Client: The target is a phosphoesterase from Bacilli, possibly just one domain of it: MEKKIAIISDIHGNHSALEAVFKEIDADPTIEHIYCLGDLIGIGYETNKVLNLLLSHDNVSYVMGNHDEAIIDILAGREPYSRKKEKEHHEWIAAHLDRKYLPFLLSLPTTLSAEYNGKHLFLIHYHLDERGTFLPVDYEPTDKKLDFLYRASNADIVCFGHHHVIHHFKTKKRLYLNPGSLGCYHKPLASYTILTIGNRGEMNIVFREVPYENKEFLQGYIRLNVPDSDYFLKTFHGNQHLKYL

My starting design is a nanobody: DVQLVESGGGLVHPGGSLRLSCAASGRTSSINVMGWFRQAPGKDREFVAAIRVIRNKPYYADSVQGRFTISRDNDKNSVYLQMNSLKPEDTAVYYCAAHVPSDRGSPSYYFQYWGRGTQVTVSS

This is the structural model for those sequences.
Amino acid sequence: MEKKIAIISDIHGNHSALEAVFKEIDADPTIEHIYCLGDLIGIGYETNKVLNLLLSHDNVSYVMGNHDEAIIDILAGREPYSRKKEKEHHEWIAAHLDRKYLPFLLSLPTTLSAEYNGKHLFLIHYHLDERGTFLPVDYEPTDKKLDFLYRASNADIVCFGHHHVIHHFKTKKRLYLNPGSLGCYHKPLASYTILTIGNRGEMNIVFREVPYENKEFLQGYIRLNVPDSDYFLKTFHGNQHLKYL
Amino acid sequence: DVQLVESGGGLVHPGGSLRLSCAASGRTSSINVMGWFRQAPGKDREFVAAIRVIRNKPYYADSVQGRFTISRDNDKNSVYLQMNSLKPEDTAVYYCAAHVPSDRGSPSYYFQYWGRGTQVTVSS
Repeated sequence: MEKKIAIISDIHGNHSALEAVFKEIDADPTIEHIYCLGDLIGIGYETNKVLNLLLSHDNVSYVMGNHDEAIIDILAGREPYSRKKEKEHHEWIAAHLDRKYLPFLLSLPTTLSAEYNGKHLFLIHYHLDERGTFLPVDYEPTDKKLDFLYRASNADIVCFGHHHVIHHFKTKKRLYLNPGSLGCYHKPLASYTILTIGNRGEMNIVFREVPYENKEFLQGYIRLNVPDSDYFLKTFHGNQHLKYL
Repeated sequence: DVQLVESGGGLVHPGGSLRLSCAASGRTSSINVMGWFRQAPGKDREFVAAIRVIRNKPYYADSVQGRFTISRDNDKNSVYLQMNSLKPEDTAVYYCAAHVPSDRGSPSYYFQYWGRGTQVTVSS
């Protein structure tokens, strides 16, 4: 029997986008599981709504993203990785987080492995160095670089996020995919990916973009005085809020 | 399977200290976080403290921050909760808990493995 799974990443506190994606996923009963590659929160501000919606589904598995980790570190009174304006933003997010979600966020693993029809999936937010710290974003990824990074791995597919850019590399060793960002894009489109694994292990990847209403979400940055709003609206949303002025 | 056994509970006067221990056995290499929850009579179980196995990062509920310290030993099979400046409202059964990423969890129970609990009573 062929296996169909959904892969999402980098929701970044965008409940409107997540809701649209889950509506589409929930309409297909053949999708048996959802993998979230981290950064559930941070950047966007609909933190508690996103967490509530995620936890209303019992078929989602997660890995920890860097924004998720920064926020729980702040809640613990520790210095996050983020600095200056980004740290101020993370502090604002942490201050508005309902702490009932803390045990859930603490449970997010760094990596996950799964197997479907003899194919091994490896799920990670982004590539790690030998100390277990995320590597800097590589803006010029290649199949050769990825095979080197994962040279000790026996995975058939490596799924990662963080870069907010769709990646699809097929090598002699394996597939590498990034579904793109569900919550951050310069158009009102939310990204996710369907991975289908056939009975003989044949793998098919479909990258999807779901239209959603983003007006209230984008205007909320200003309405709620989210720290560094102009930066986030420009960098992660392509100044789409200007269309509504 | 993972088994968790708590010890170190007891009766103590307000302002006193106790140290709880939790020994893990079984398939312990898969644990990504261990922690402590507590339940007072007639109340819901509440989070107290947790430590993420990778890098031993500790996390605390607001009500215990600065008074309680969670730690893991070098063999990584035991966690401890040092409880200082105890108050009557800390009276509860304390449960050790662990999460394994490959196991199912529900929104109500993000931690799948639980000890039987150890009573802590803070009273004059």

How does it sit?

Consultant: It lies mainly against the target helix spanning R99 to S107. Numbering each chain sequentially, the binder's framework residues F37 and F47 rest on target P103, and CDR3 contacts target L55, P103, F104, S107 and P109. In CDR2, R52 hydrogen-bonds to the target backbone, K57 forms salt bridges with target E69 and D73, and Y59 lies among target I72, A76, R78 and L106. All structures and binding changes here come from a model's prediction of each variant's interface, not from measurement.

Client: What does P107→I do in the binder's CDR3?

Consultant: It is predicted to be deleterious. The proline rests against target L55, whereas isoleucine finds no lasting contact. Proline's ring restricts the backbone, which may help position the loop.

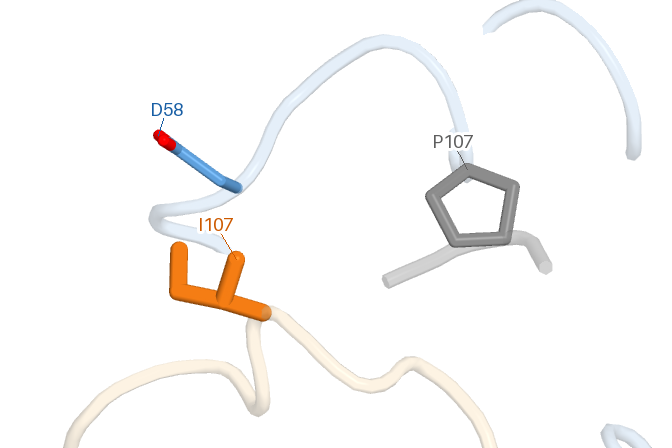
Binder P107→I near target D58, with the old binder overlaid on the new pose, the old side chain gray, the new one orange and target residues blue. Here and below, any dashes link polar atoms that lie close in one sampled model; the text goes by what most predictions agree on, which may be fewer bonds.

Client: And Y110→W, also in CDR3?

Consultant: That mutation is predicted to be deleterious. Tryptophan lies against target P103 and F104 just as tyrosine does, so the contacts don't explain the loss.

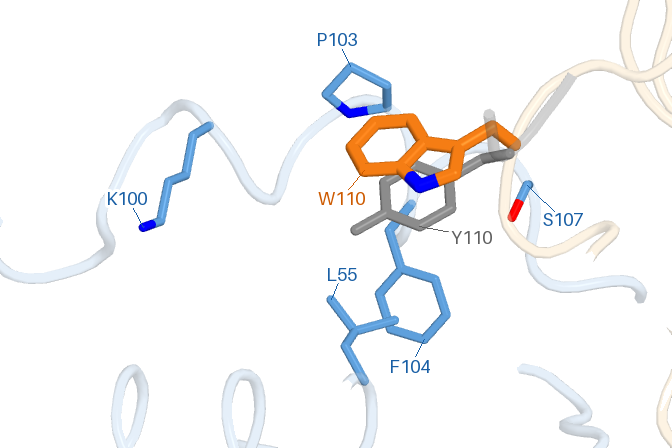
Binder Y110→W with target P103, F104 and S107.

Client: What about Y110→V?

Consultant: The prediction is deleterious. Valine loses the packing on target P103 and F104. Binder Y109 picks up F104, but binder Y59 gives up its hydrogen bond to target D73. With both a larger and a smaller residue faring worse, tyrosine seems to fit this spot in the starting design.

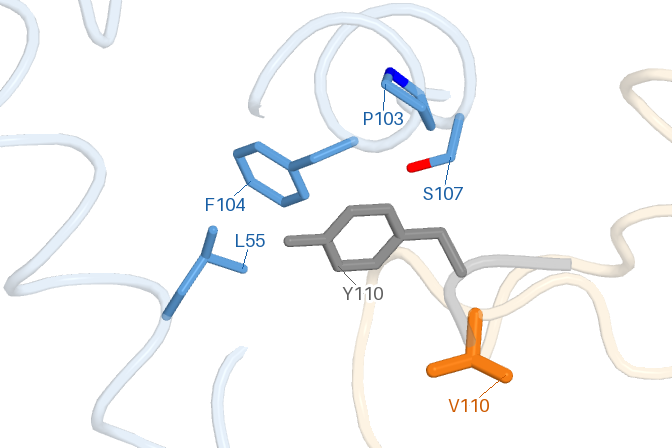
Binder Y110→V with target L55, P103 and F104.

Client: Suppose a step combines Y59→V in CDR2 with P101→T and F111→I in CDR3.

Consultant: The set is predicted to be strongly deleterious, and the model cannot place the binder reliably. In the starting design, Y59 packs broadly and hydrogen-bonds to target D73 and R78, P101 sits on target P109, and F111 grazes target P103. Valine lacks tyrosine's ring and hydroxyl, but any of these mutations could be responsible.

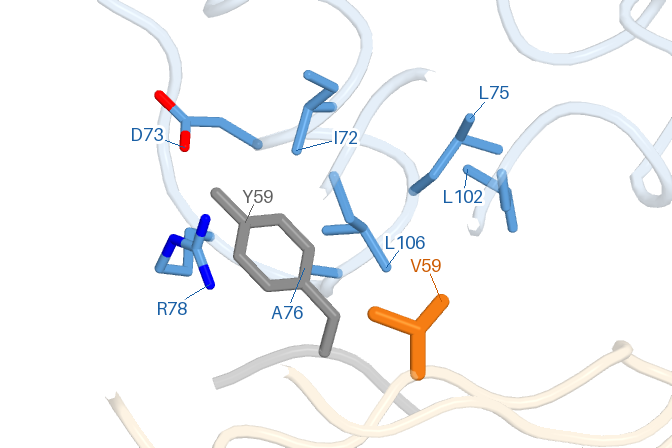
Binder Y59→V with target I72, D73, A76, R78 and L106.

Client: How about R52→V in CDR2 with Y110→F?

Consultant: Together they are predicted to be strongly deleterious, with no trustworthy binding arrangement. Valine's side chain cannot make arginine's hydrogen bonds to the backbone of target L106 and L108, while phenylalanine retains the kind of ring that meets target P103 and F104. I suspect R52→V, though this step doesn't separate them.

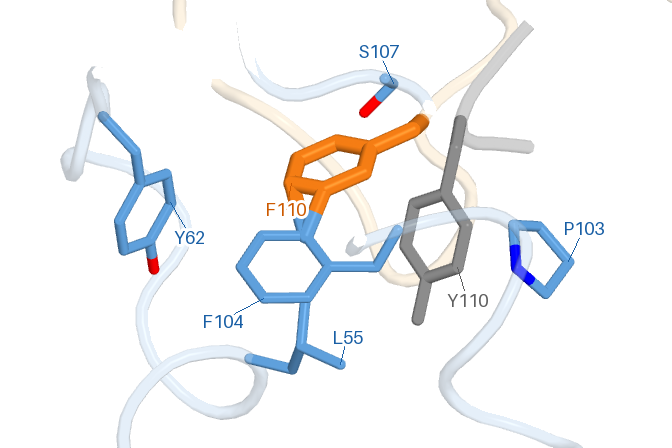
Binder Y110→F with target P103, F104 and S107.

Client: What happens with V100→I and G105→T in CDR3?

Consultant: The pair is predicted to be beneficial and gives us a new working design. Binder position 100 has no persistent target contact before or after, and threonine only brushes target D58, where glycine touched nothing steadily. So little contact hardly explains the gain. Threonine is less flexible than glycine and may settle the loop, but neither mutation can be credited alone.

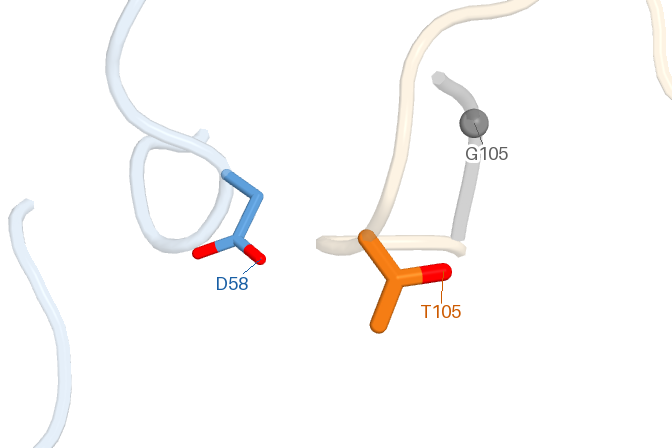
Binder G105→T near target D58, with the old binder overlaid on the new pose.

Client: On that design, what about Y59→F in CDR2 and Y109→H in CDR3?

Consultant: This step is predicted to be deleterious. Phenylalanine still meets target A76 and L106, but loses the packing on I72 and R78 and the hydrogen bonds to D73 and R78. Histidine loses Y109's faint touch on target P103. The missing hydroxyl at binder position 59 is the likelier cause, although it isn't isolated.

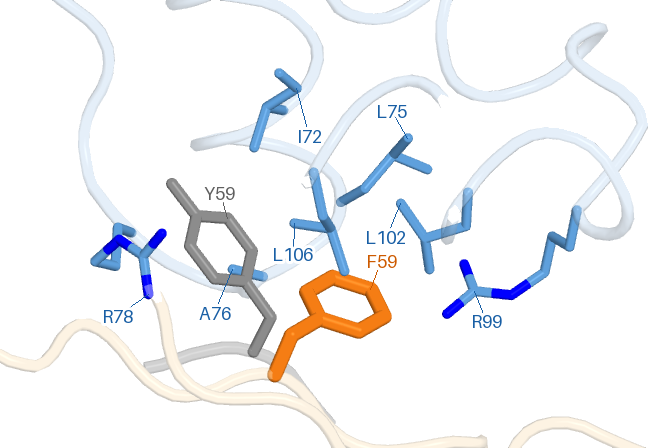
Binder Y59→F with target I72, A76, R78 and L106.

Client: Take N56→D in CDR2, plus F111→W and Q112→N in CDR3.

Consultant: These are predicted to be beneficial, and all three join the working design. Where phenylalanine packed on target P103, tryptophan hydrogen-bonds to its backbone, something the indole NH makes possible. Binder Y110 stops packing on that proline, and binder positions 56 and 112 have no stable target contact either way. The new bond is a plausible explanation, but the credit belongs to the set.

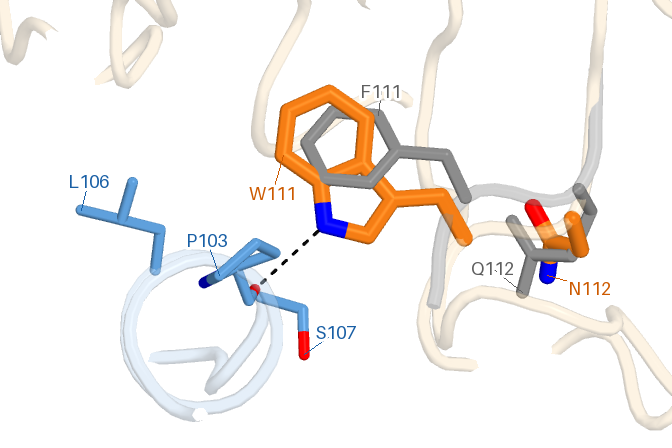
Binder F111→W and Q112→N with target P103, L106 and S107.

Client: What does R52→Y do by itself in CDR2?

Consultant: It is predicted to be strongly deleterious. Tyrosine packs on target M64 and L106 and keeps a hydrogen bond to the L106 backbone, but loses the one to L108. Binder R55 trades the backbone of target R131 for target T110, and binder Y110 returns to target P103. Extra packing apparently cannot replace arginine's guanidinium group, which can span neighboring backbone carbonyls.

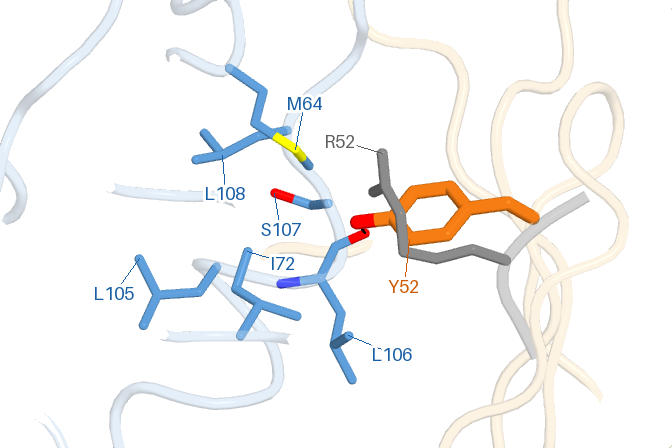
Binder R52→Y with target M64, L106 and L108.

Client: And P101→S in CDR3?

Consultant: The predicted effect is strongly deleterious. Serine still sits on target P109, and contacts even appear elsewhere: binder N32 with target P109, binder H99 with the target S107 backbone, and binder D103 with target A114. None of that accounts for the drop. Proline's constraint on the loop may be what matters.

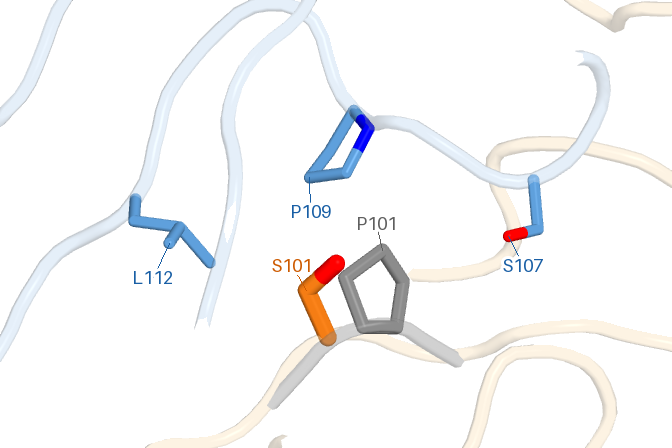
Binder P101→S with target S107, P109 and L112.

Client: What about D103→S in the same loop?

Consultant: This mutation is predicted to be beneficial, so the working design takes it on. Aspartate has no settled contact. Serine uses its backbone to hydrogen-bond with target H33, Y35 and S61, packs on L112 and A114, and bonds to the S113 backbone, all in the target's strands. Its binder neighbors engage too: S102 bonds to target S61, and R104 to target Y116 and the E115 backbone. A small, uncharged residue probably lets the loop lie close to a surface flanked by the acidic target residues E32 and E115.

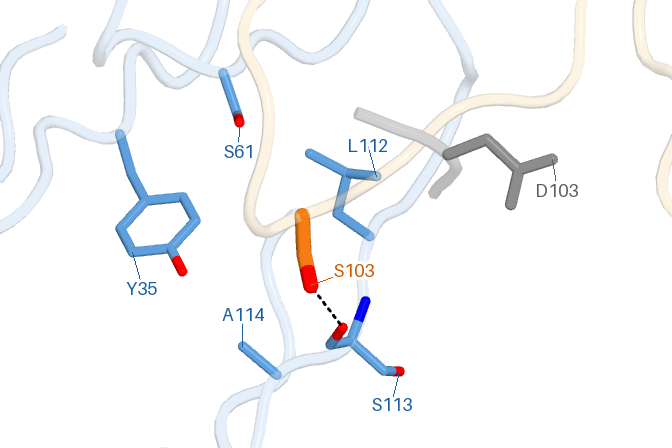
Binder D103→S with target Y35, S61, L112, S113 and A114, the old binder overlaid on the new pose.

Client: With that serine present, how does P101→I fare?

Consultant: It is predicted to be strongly deleterious. Isoleucine keeps the packing on target P109, but binder S102, R104 and R55 lose their bonds to target S61, E115 and R131, respectively. New contacts, including a salt bridge from binder R55 to target E69, don't compensate. Since polar and hydrophobic replacements both fare poorly, proline's backbone geometry looks like the important feature.

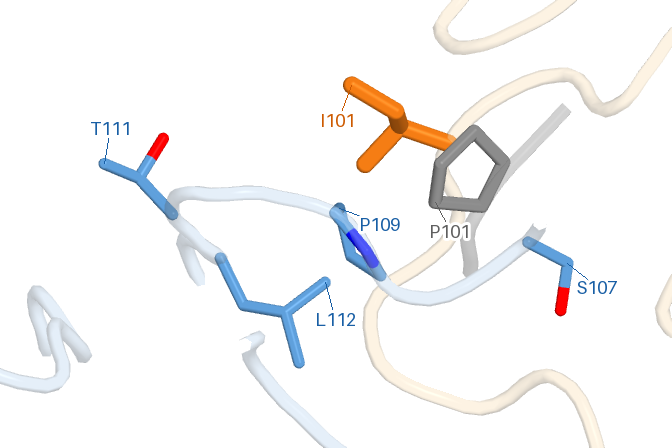
Binder P101→I with target S107, P109, T111 and L112.

Client: Consider H99→R with S103→Y, both in CDR3.

Consultant: The combination is predicted to be strongly deleterious. Arginine hydrogen-bonds to target S107, where histidine packed. Tyrosine keeps a backbone bond to target H33, lies on Y35, S113 and A114, and bonds to the E115 backbone, but loses serine's bonds to Y35, S61 and S113. Binder S102 also lets go of target S61. The large ring may push the loop off the strands, though H99→R could contribute.

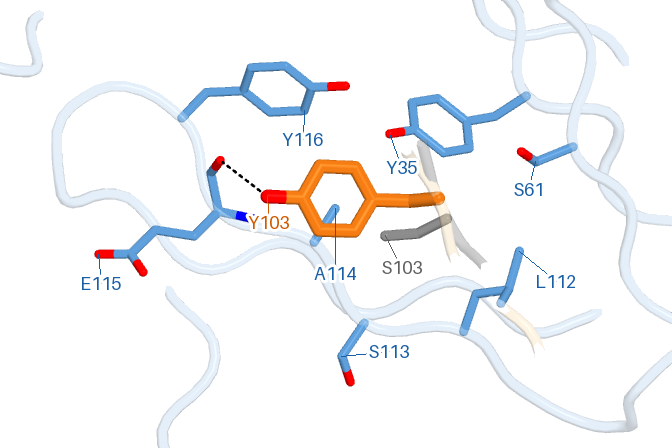
Binder S103→Y with target Y35, S61, S113, A114 and E115.

Client: What of R52→M in CDR2 and R104→K in CDR3?

Consultant: They are predicted to be strongly deleterious together. Methionine merely skims target M64 and L106, without arginine's bonds to the backbone. Lysine still packs on target Y116, but no longer hydrogen-bonds to it or to the E115 backbone. Binder K57 also comes close to the like charge of target R78. Both mutations remove a guanidinium group and its bonds, so either may be costly.

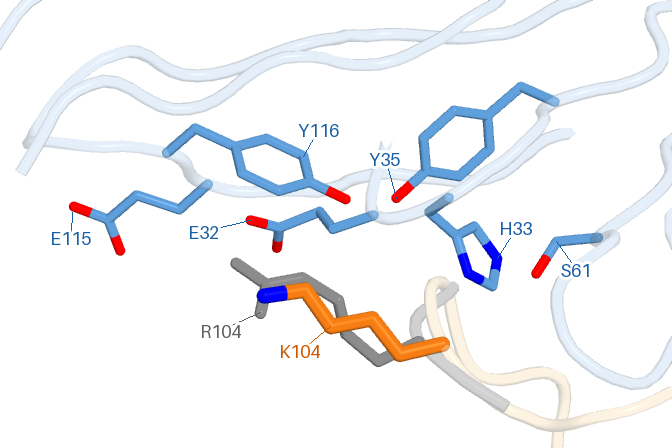
Binder R104→K with target E32, H33, E115 and Y116.

Client: And P101→N with P107→T in CDR3?

Consultant: A strongly deleterious change is predicted. Asparagine leaves target P109 to pack on L112 and bond to the T111 backbone. Threonine makes no steady contact, whereas P107 in the working design rests on target Y62 and F104. Binder N32 and S102 lose their bonds to target S107 and S61. Removing both prolines plausibly reshapes the loop, consistent with the single replacements at each position.

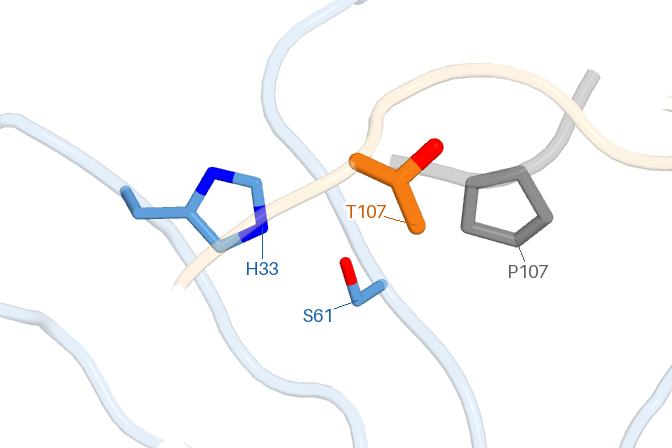
Binder P107→T near target H33 and S61, with the old binder overlaid on the new pose.

Client: How does R52→L do in CDR2?

Consultant: It is predicted to be strongly deleterious. Leucine only grazes target L106 and forms none of arginine's bonds to the backbone. Binder P107 also comes off target Y62 and F104, despite new salt bridges from binder R55 and R104 to target E69 and E32. As with the other replacements here, the site seems to need arginine's reach and hydrogen-bond donors more than hydrophobic bulk.

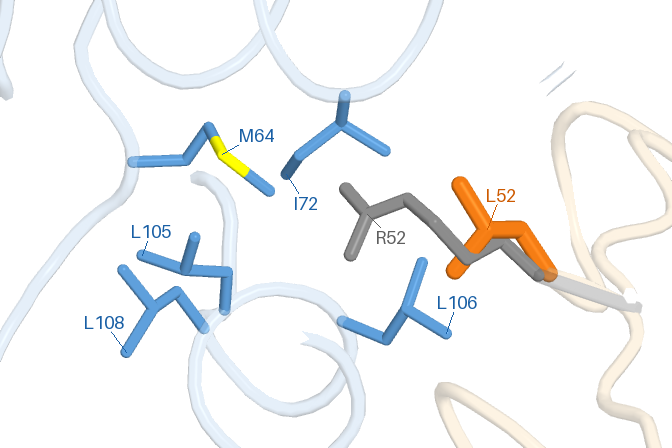
Binder R52→L with target M64, L106 and L108.

Client: What about V33→Y in CDR1, with S103→D and S108→D in CDR3?

Consultant: That step is predicted to be strongly deleterious, leaving the binder's placement uncertain. In the working design, V33 lightly touches target L106 and S107, S108 lightly touches target L55 and F104, and S103 grips the strands. Restoring aspartate at position 103 undoes a predicted gain, but earlier designs dock with it, so the added bulk at 33 or charge at 108 probably contributes.

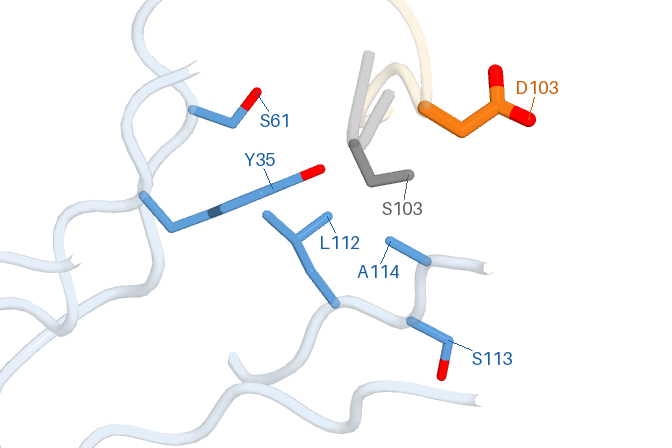
Binder S103→D with target Y35, S61, L112, S113 and A114, the variant overlaid on the earlier design's pose.

Client: Which design comes out best overall?

Consultant: The one carrying N56→D, V100→I, D103→S, G105→T, F111→W and Q112→N. It is predicted to bind far better than the start, with a confidently modelled interface: DVQLVESGGGLVHPGGSLRLSCAASGRTSSINVMGWFRQAPGKDREFVAAIRVIRDKPYYADSVQGRFTISRDNDKNSVYLQMNSLKPEDTAVYYCAAHIPSSRTSPSYYWNYWGRGTQVTVSS

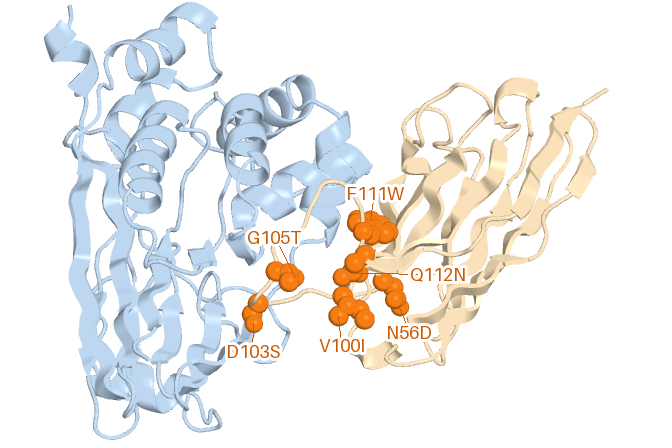
The final complex, with the target pale blue, the binder pale orange and side chains that differ from the start as orange spheres.

Client: So what does this target want from a binder?

Consultant: The predictions favor arginine at binder position 52, bonding to the backbone of target L106 and L108. They also favor keeping Y59, whose ring packs on target I72, A76 and L106 and which hydrogen-bonds to target D73 and R78, although it changes only alongside other residues. Binder F37 and F47 cover target P103, and binder K57 and D62 supply salt bridges, but these positions go untested.

In the binder's CDR3, the predictions favor prolines at 101 and 107 and a small, neutral serine at 103, lying against the target's strands. R104, T105 and W111 add hydrogen bonds to target E115 and Y116, S61, and P103, respectively, though their individual effects aren't isolated. Tyrosine is preferred at 110 in the starting design, even though it ends without a steady contact.

They argue against hydrophobic or aromatic replacements for R52, removing either proline, and negative charge or, less certainly, bulk at binder position 103. Extra contacts alone are a poor guide, since several variants gain them and are still predicted to bind much worse.